# A nanobody interface with a Pseudomonas DUF4376 protein

The target was a DUF4376 domain-containing protein from Pseudomonas.

Target sequence: RGVDLMSVYVRIYADKVVEQIETNGDISTMYPPTLVWVCVDHLDPLPRQGWLAKEQGGEWLFSPELPITATPETQAVAIAAERFMHEAGGVIVDGLTIETTRDSQTLIAGMGLSAIVDPEYRCNFKSANGFVEIDAPRILAIAKAVRTHVQACFDRERELLLAIDSGNYRPEMLTEGWPDVPPVPEPGL

Starting nanobody sequence: QVQLQESGGGLVQAGGSLRLSCTTSGFTSGPYIISWFRQAPGEEREFVGAIRWVLGLTDYADSVEGRFTISRDNAKNTFYLQMNSLKTEDTAVYYCARNRPGRVRIRYESSYDVWGQGTQVTVSS

Here is the predicted structure of the unmutated complex.
């Protein structure tokens, strides 16, 4: 792997994360094979020391324990978790409900590049109600809206972290100030 | 595979108390919310309350605020719904549920992708 590529691993013991490291090395050569190390690059927030860990179906599943006492560290973890949920909460652009999951963000970025290099670019876009053909101007509008939404989520996270650092954080702030998400349809819609 | 199982339902007199349990297995990666919903015969499922996994922030429907409390056992994969001052209109099948990632509208059942089988609560007058 390239010199600048780092991966995050956690060590699991007795159903808990007991250690977290970041390395570009080969875990299998760095540690005895009796230790259980799991790559967690795909997760956000990253599993941290003290989290529960369980293997099911060949996958490792992680969850935090509820903290007894709020600390700046546990508050930051809660804020990152909330930002991640809102980041994936979706946006509406010209009547289309657009997913904003990390996978959708990646696909939309690719479509945006195609639309920039080819003003005649068109594609079939999967919406909540099926596929719709969209053209380059509409693709660019979607890409801009998605980027704006994601940035707003991270801007709010930063605001909350600053509130922690200044001693002005209140627990109710965790669910406030995030970008709006598409409404849930009424039953029967 | 994530599974949820409710227990603790039963018959209770109005004004009484009951505690439901939701045991979770197969934690998923990433953040989650555990919620309770209820469904009376012939009605749609109704939001009761929710708890976030970090710091335990809770949210409740107006109809149960002040009477119901959601908590988590720090040593177990179990969430509780403590129901106090029960009324006959609280009679329903109670379900626990876990949200789908990215679904932040916690009061809507469509935000939840894993459901338990339900437990019956009957409040007699």

Every structure and outcome described here was a computed prediction, not a laboratory measurement.

## The binding loops against the target's helix and tail

Trial 1 substituted V to H at position 104 and S to I at position 110, both in the binder's CDR3. The predicted effect was to reduce binding relative to the starting design, the first template. V104 had rested against target M85, H86 and V181, while S110 only grazed target V184. The variant could not be placed reliably. A polar histidine may have suited that largely hydrophobic patch poorly, but neither substitution was tested alone.

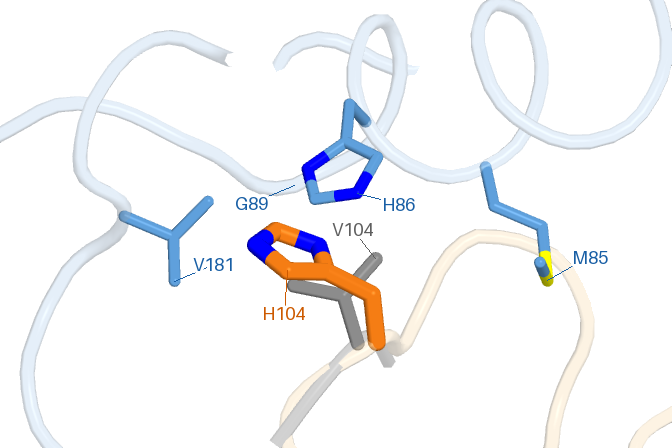
V to H at position 104, overlaid on the template's pose near target M85, H86 and V181, with the old side chain gray, the new one orange and target residues blue. Throughout, dashed lines are the polar contacts of just the one model drawn; the text counts only contacts that most of the models share.

Trial 2 combined P to R at position 31 in CDR1 with R to H at position 52 in CDR2. This left the modelled hold looser than the template's. P31 had lain against target A81, F84 and M85, and R52 had formed a salt bridge with E82 on the same target helix. No dependable pose emerged. Histidine, shorter and mostly neutral, was unlikely to keep that bridge, though either change could have been responsible.

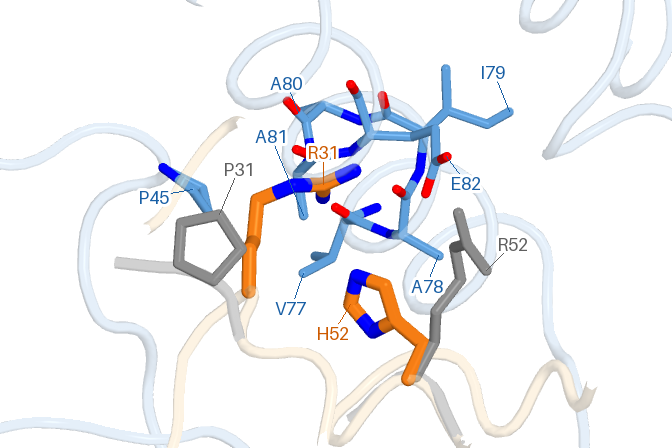
P to R at position 31 and R to H at position 52, overlaid on the template's pose near target A81 and E82.

Trial 3, R to F at position 105 with S to W at position 110, was predicted to bind more loosely than the template. Binder R105 had hydrogen-bonded to the backbone of V181 and P182 in the target's C-terminal tail. A phenylalanine side chain cannot donate such bonds, which may help explain why this double variant had no trustworthy pose.

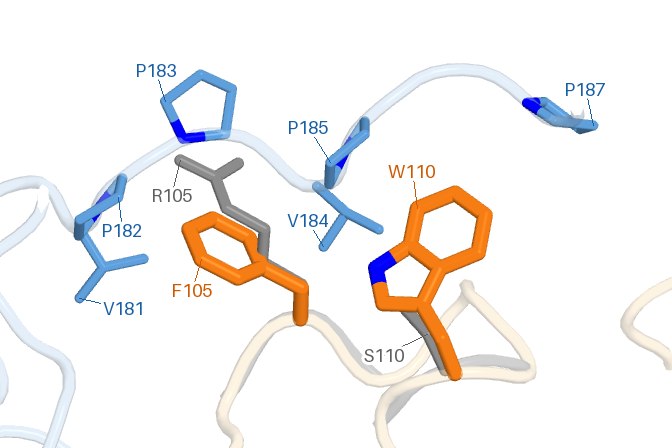
R to F at position 105 and S to W at position 110, overlaid on the template's pose along target V181 to P185.

## CDR1 and CDR2 along the helix

Trial 4 made F to G at position 27 and L to G at position 55. Once these were in place, the predicted interaction was greatly strengthened, and the variant became the template. Position 27 had no lasting target contact before or after. L55 had touched target A70, Q75 and A78, whereas G55 merely brushed A78. The binder shifted, bringing its V54 against target A81. Removing bulk or freeing the backbone may have let the loops settle better, but the credit could not be divided.

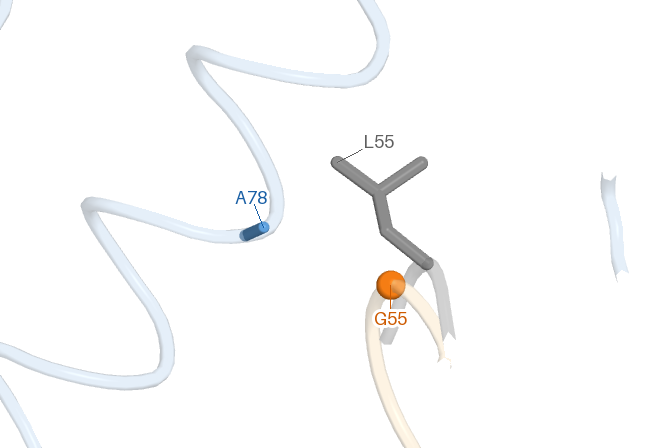
L to G at position 55 beside target A78, with the earlier binder overlaid on the new pose.

Trial 5 introduced P to T at position 31 and I to T at position 51. Their computed effect was to reduce binding. In a shifted pose, T31 kept target F84 but lost proline's contacts with target A81 and M85. Position 51 made no stable contact in either form. The loss suggested that proline's nonpolar ring fitted this helix face better, although an indirect effect from position 51 remained possible.

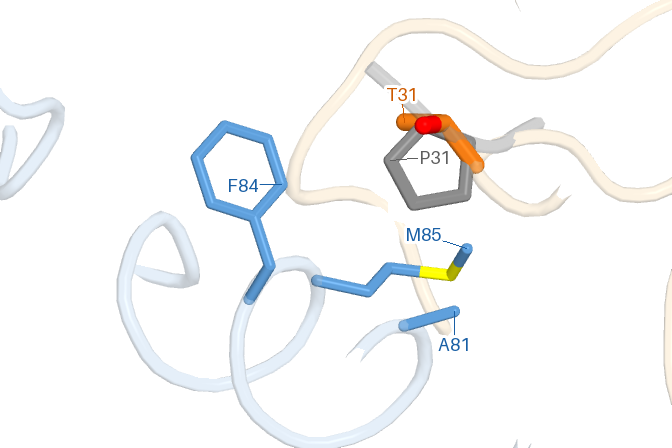
P to T at position 31, with target A81, F84 and M85.

Trial 6, R to G at position 52, left the predicted hold far looser than the template's. Arginine had both leaned on target E82 and paired with its negative charge. Glycine offered no side chain for either role, and no reliable pose was found. This single substitution showed how heavily the modelled interface depended on R52.

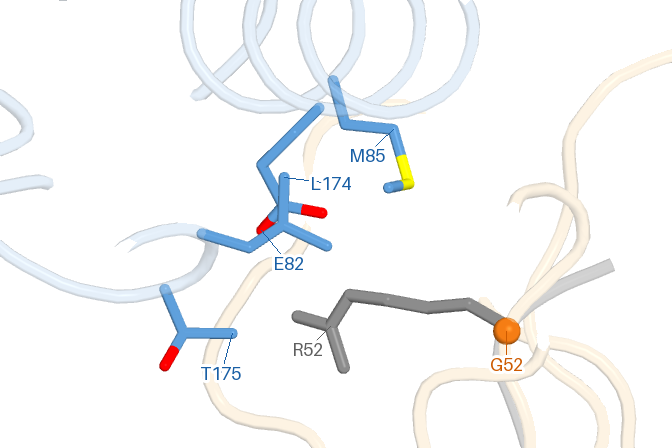
R to G at position 52, overlaid on the template's pose near target E82, M85, L174 and T175.

Trial 7, R to K at position 52, was expected to bind much more loosely than the template. Lysine retained the positive charge, yet the binder again lacked a convincing placement. Charge alone therefore seemed insufficient: target E82 probably required the reach or hydrogen-bonding geometry of arginine's flat guanidinium group.

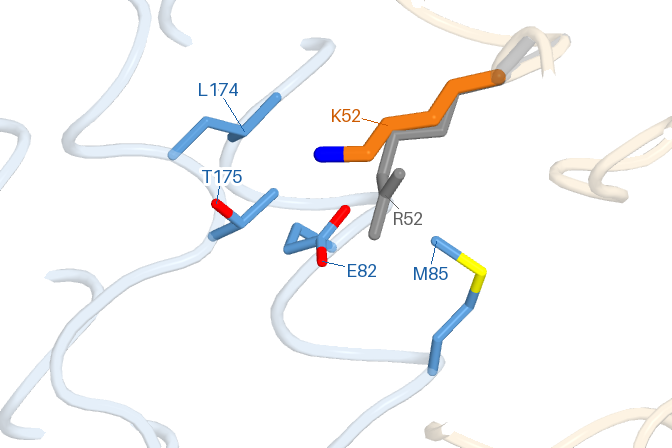
R to K at position 52, overlaid on the template's pose near target E82, M85, L174 and T175.

Trial 8 made S to D at position 29 and G to D at position 30. With both present, the modelled interaction was strengthened, and this became the template. D29, like the serine, had no persistent target contact. D30 lay against target F84, which glycine had only skimmed, while a shift in pose cost binder V104 its contact with target V181. Added surface against the aromatic ring may have helped, though the substitutions were not separated. Neither aspartate formed a salt bridge with the target.

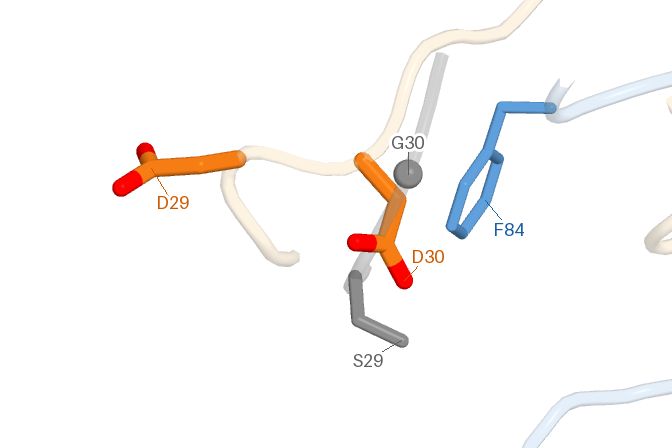
S to D at position 29 and G to D at position 30 near target F84, with the earlier binder overlaid on the new pose.

## The patch around target M85 and the edge of CDR2

Trial 9 substituted V to I at position 104. It did essentially nothing to predicted binding, and the template was retained. I104 kept target M85 and H86 and reached target V181. As the pose moved, binder E65 formed a salt bridge with target R48, binder T69 hydrogen-bonded to target Q49, and binder N84 met target E19. A slightly larger aliphatic side chain seemed tolerated, but the extra contacts brought no evident benefit.

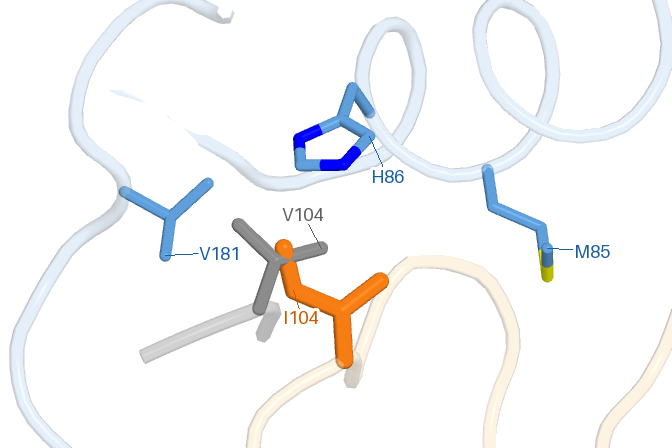
V to I at position 104, with target M85, H86 and V181.

Trial 10 paired P to L at position 31 with G to Y at position 102, leaving the computed hold looser. Glycine had lightly touched target M85, A88 and G89, whereas tyrosine pressed against target F84, M85, A88 and T101. The shifted binder gained contacts elsewhere too, but its CDR1 suffered: L31 and I33 no longer engaged target M85, and D30 lost target F84. The new packing may have displaced more useful packing.

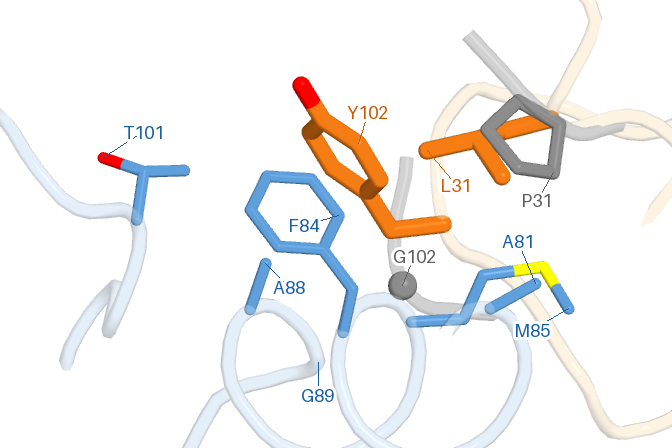
P to L at position 31 and G to Y at position 102, with target A81, F84, M85, A88 and T101.

Trial 11, G to T at position 56 in CDR2, was predicted to be about indistinguishable from the template and was not kept. Both residues only grazed target P67. In the adjusted pose, binder V104 reached target V181 and binder R105 bonded to the backbone of target P182, while binder P31 and I33 lost target M85. Gains at the tail may have offset losses at the helix.

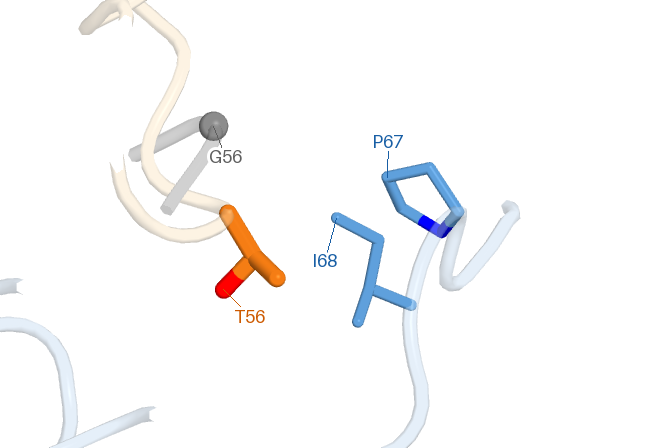
G to T at position 56, with target P67 and I68.

## The CDR3 loop and its neighbours

Trial 12 made R to G at position 103. After this substitution the predicted interaction was strengthened, and the variant became the template. Neither residue held a steady target contact, but the pose changed so that binder V104 regained target V181 and binder R105 hydrogen-bonded to the backbone of target P182. Unlike in trial 11, CDR1 kept its contacts. Glycine plausibly let the loop present its neighbours better.

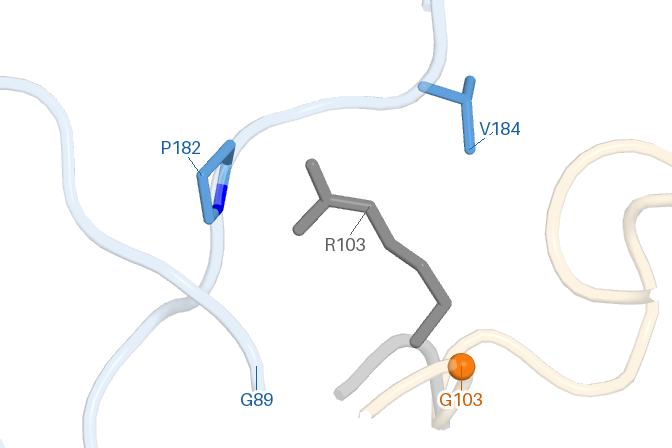
R to G at position 103, with target G89, P182 and V184.

Trial 13 combined D to E at position 30 with G to A at position 102. The modelled effect was to reduce binding sharply. E30 still met target F84, and A102 settled against target G89, which glycine had only brushed. Binder R100 gained target V184, but binder R105 lost its packing against target V181 and V184 and its bond to target P182. A disturbed CDR3 was thus a plausible cause.

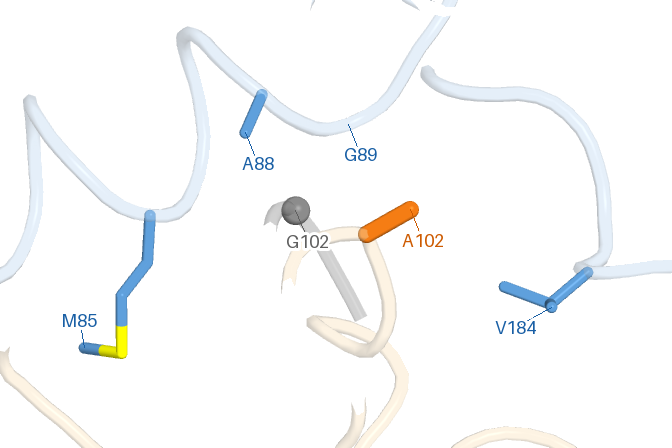
G to A at position 102, with target M85, A88, G89 and V184.

Trial 14, G to I at position 102 with S to I at position 110, left the expected hold far looser. Both original residues had made only glancing contact, S110 with target V184 and P185, and the variant had no credible pose. A branched side chain at 102 may have restricted the loop's shape, although position 110 could also have contributed.

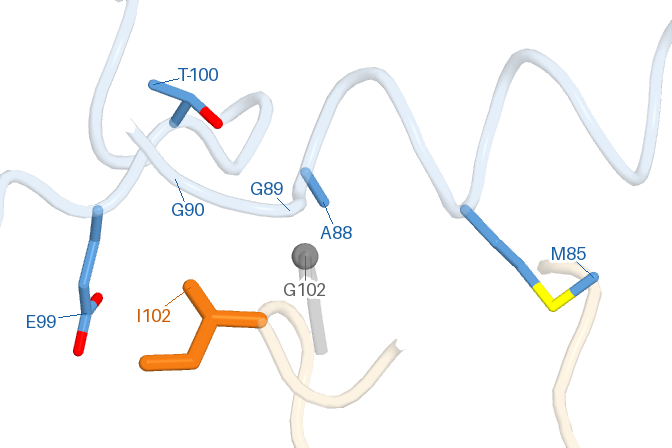
G to I at position 102, with target M85, A88, G89 and G90.

Trial 15 tested G to A at position 102 alone, and was predicted to bind far more loosely than the template. Alanine again sat against target G89, and the shifted binder even added packing between its R52 and target E82. These contacts did not explain the loss. Since variants carrying alanine, isoleucine or tyrosine here all fared worse, the loop may have needed a backbone conformation that favors glycine. This substitution alone could have accounted for trial 13.

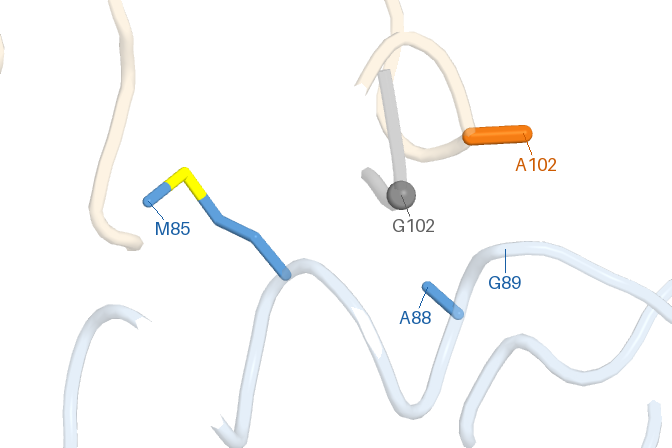
G to A at position 102, with target M85, A88 and G89.

Trial 16 made V to F at position 104 and Y to D at position 108. Once both were made, the computed interaction was undermined. F104 kept target H86 and V181 but exchanged target M85 for G89. D108 lost tyrosine's contact with target V184, and binder R105 lost it too as the pose moved. The ring may have been too bulky at 104, or the short, charged aspartate a poor partner for valine.

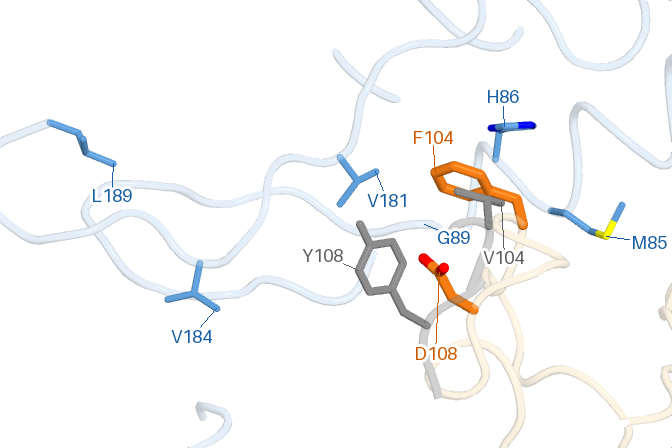
V to F at position 104 and Y to D at position 108, with target M85, H86, G89, V181 and V184.

## Around target E82 and F84

Trial 17 introduced D to P at position 30 and R to Q at position 52. Their predicted effect was to reduce binding greatly. D30 had rested on target F84 and R52 had paired with target E82, but the variant could not be positioned with confidence. Neutral glutamine cannot form a salt bridge, a likely cause given trial 6, and proline may also have constrained CDR1.

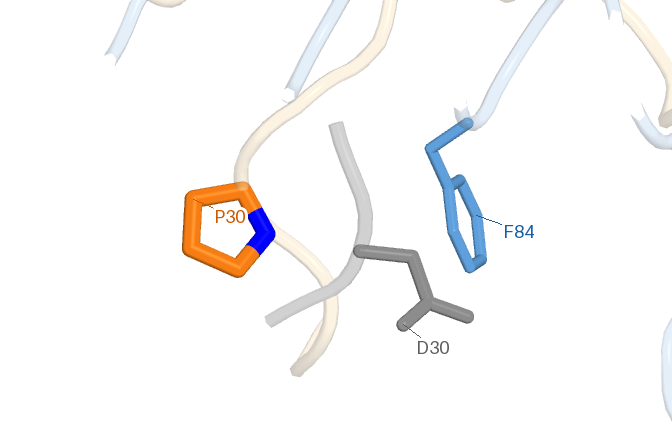
D to P at position 30, overlaid on the template's pose beside target F84.

Trial 18, R to Y at position 52 with G to A at position 102, left the modelled hold much looser. No reliable pose remained. Tyrosine could not supply arginine's charge to target E82, and alanine at 102 had already been costly alone, so tyrosine's own share was unknown.

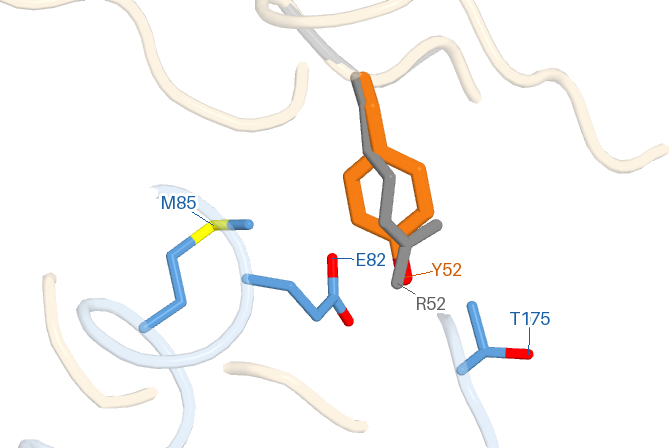
R to Y at position 52, overlaid on the template's pose near target E82, M85 and T175.

## The whole interface

The best design was the template from trial 12. It carried F to G at position 27, S to D at position 29, G to D at position 30, L to G at position 55 and R to G at position 103. Its predicted binding was far better than the starting design's, and its interface was modelled with confidence.

Final sequence: QVQLQESGGGLVQAGGSLRLSCTTSGGTDDPYIISWFRQAPGEEREFVGAIRWVGGLTDYADSVEGRFTISRDNAKNTFYLQMNSLKTEDTAVYYCARNRPGGVRIRYESSYDVWGQGTQVTVSS

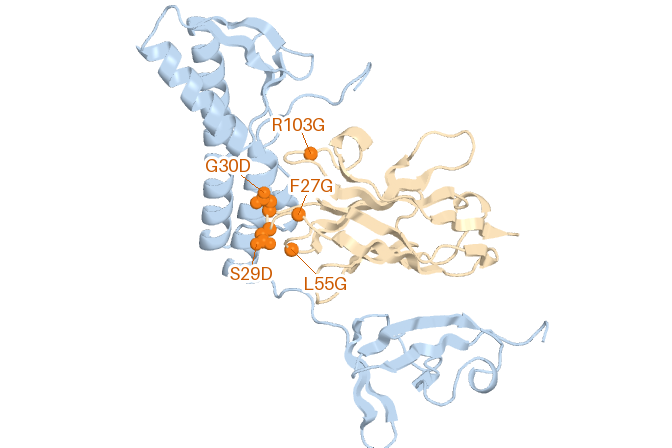
The final complex, with the target pale blue, the binder pale orange and side chains that differ from the start as orange spheres.

Along the target's helix, the predictions favored arginine at binder position 52, paired with target E82, and compact nonpolar side chains nearby. Binder P31, I33 and V54 together covered target V77, A81, F84 and M85, with binder D30 also against F84. Outside the binding loops, binder N74 hydrogen-bonded to target E65.

Toward the tail, they favored valine or isoleucine at binder position 104, between target M85, H86 and V181. They also favored keeping binder R105 to donate hydrogen bonds to the tail's backbone and binder Y108 to cover target V184. Glycine was preferred at 102 and 103, and jointly at 27 and 55, despite little direct contact.

The predictions argued most strongly against replacing binder R52, even with lysine, or G102, even with alanine. They also disfavored variants that replaced P31 or gave up packing on target M85 and V184, and extra contacts alone were no assurance of a better design.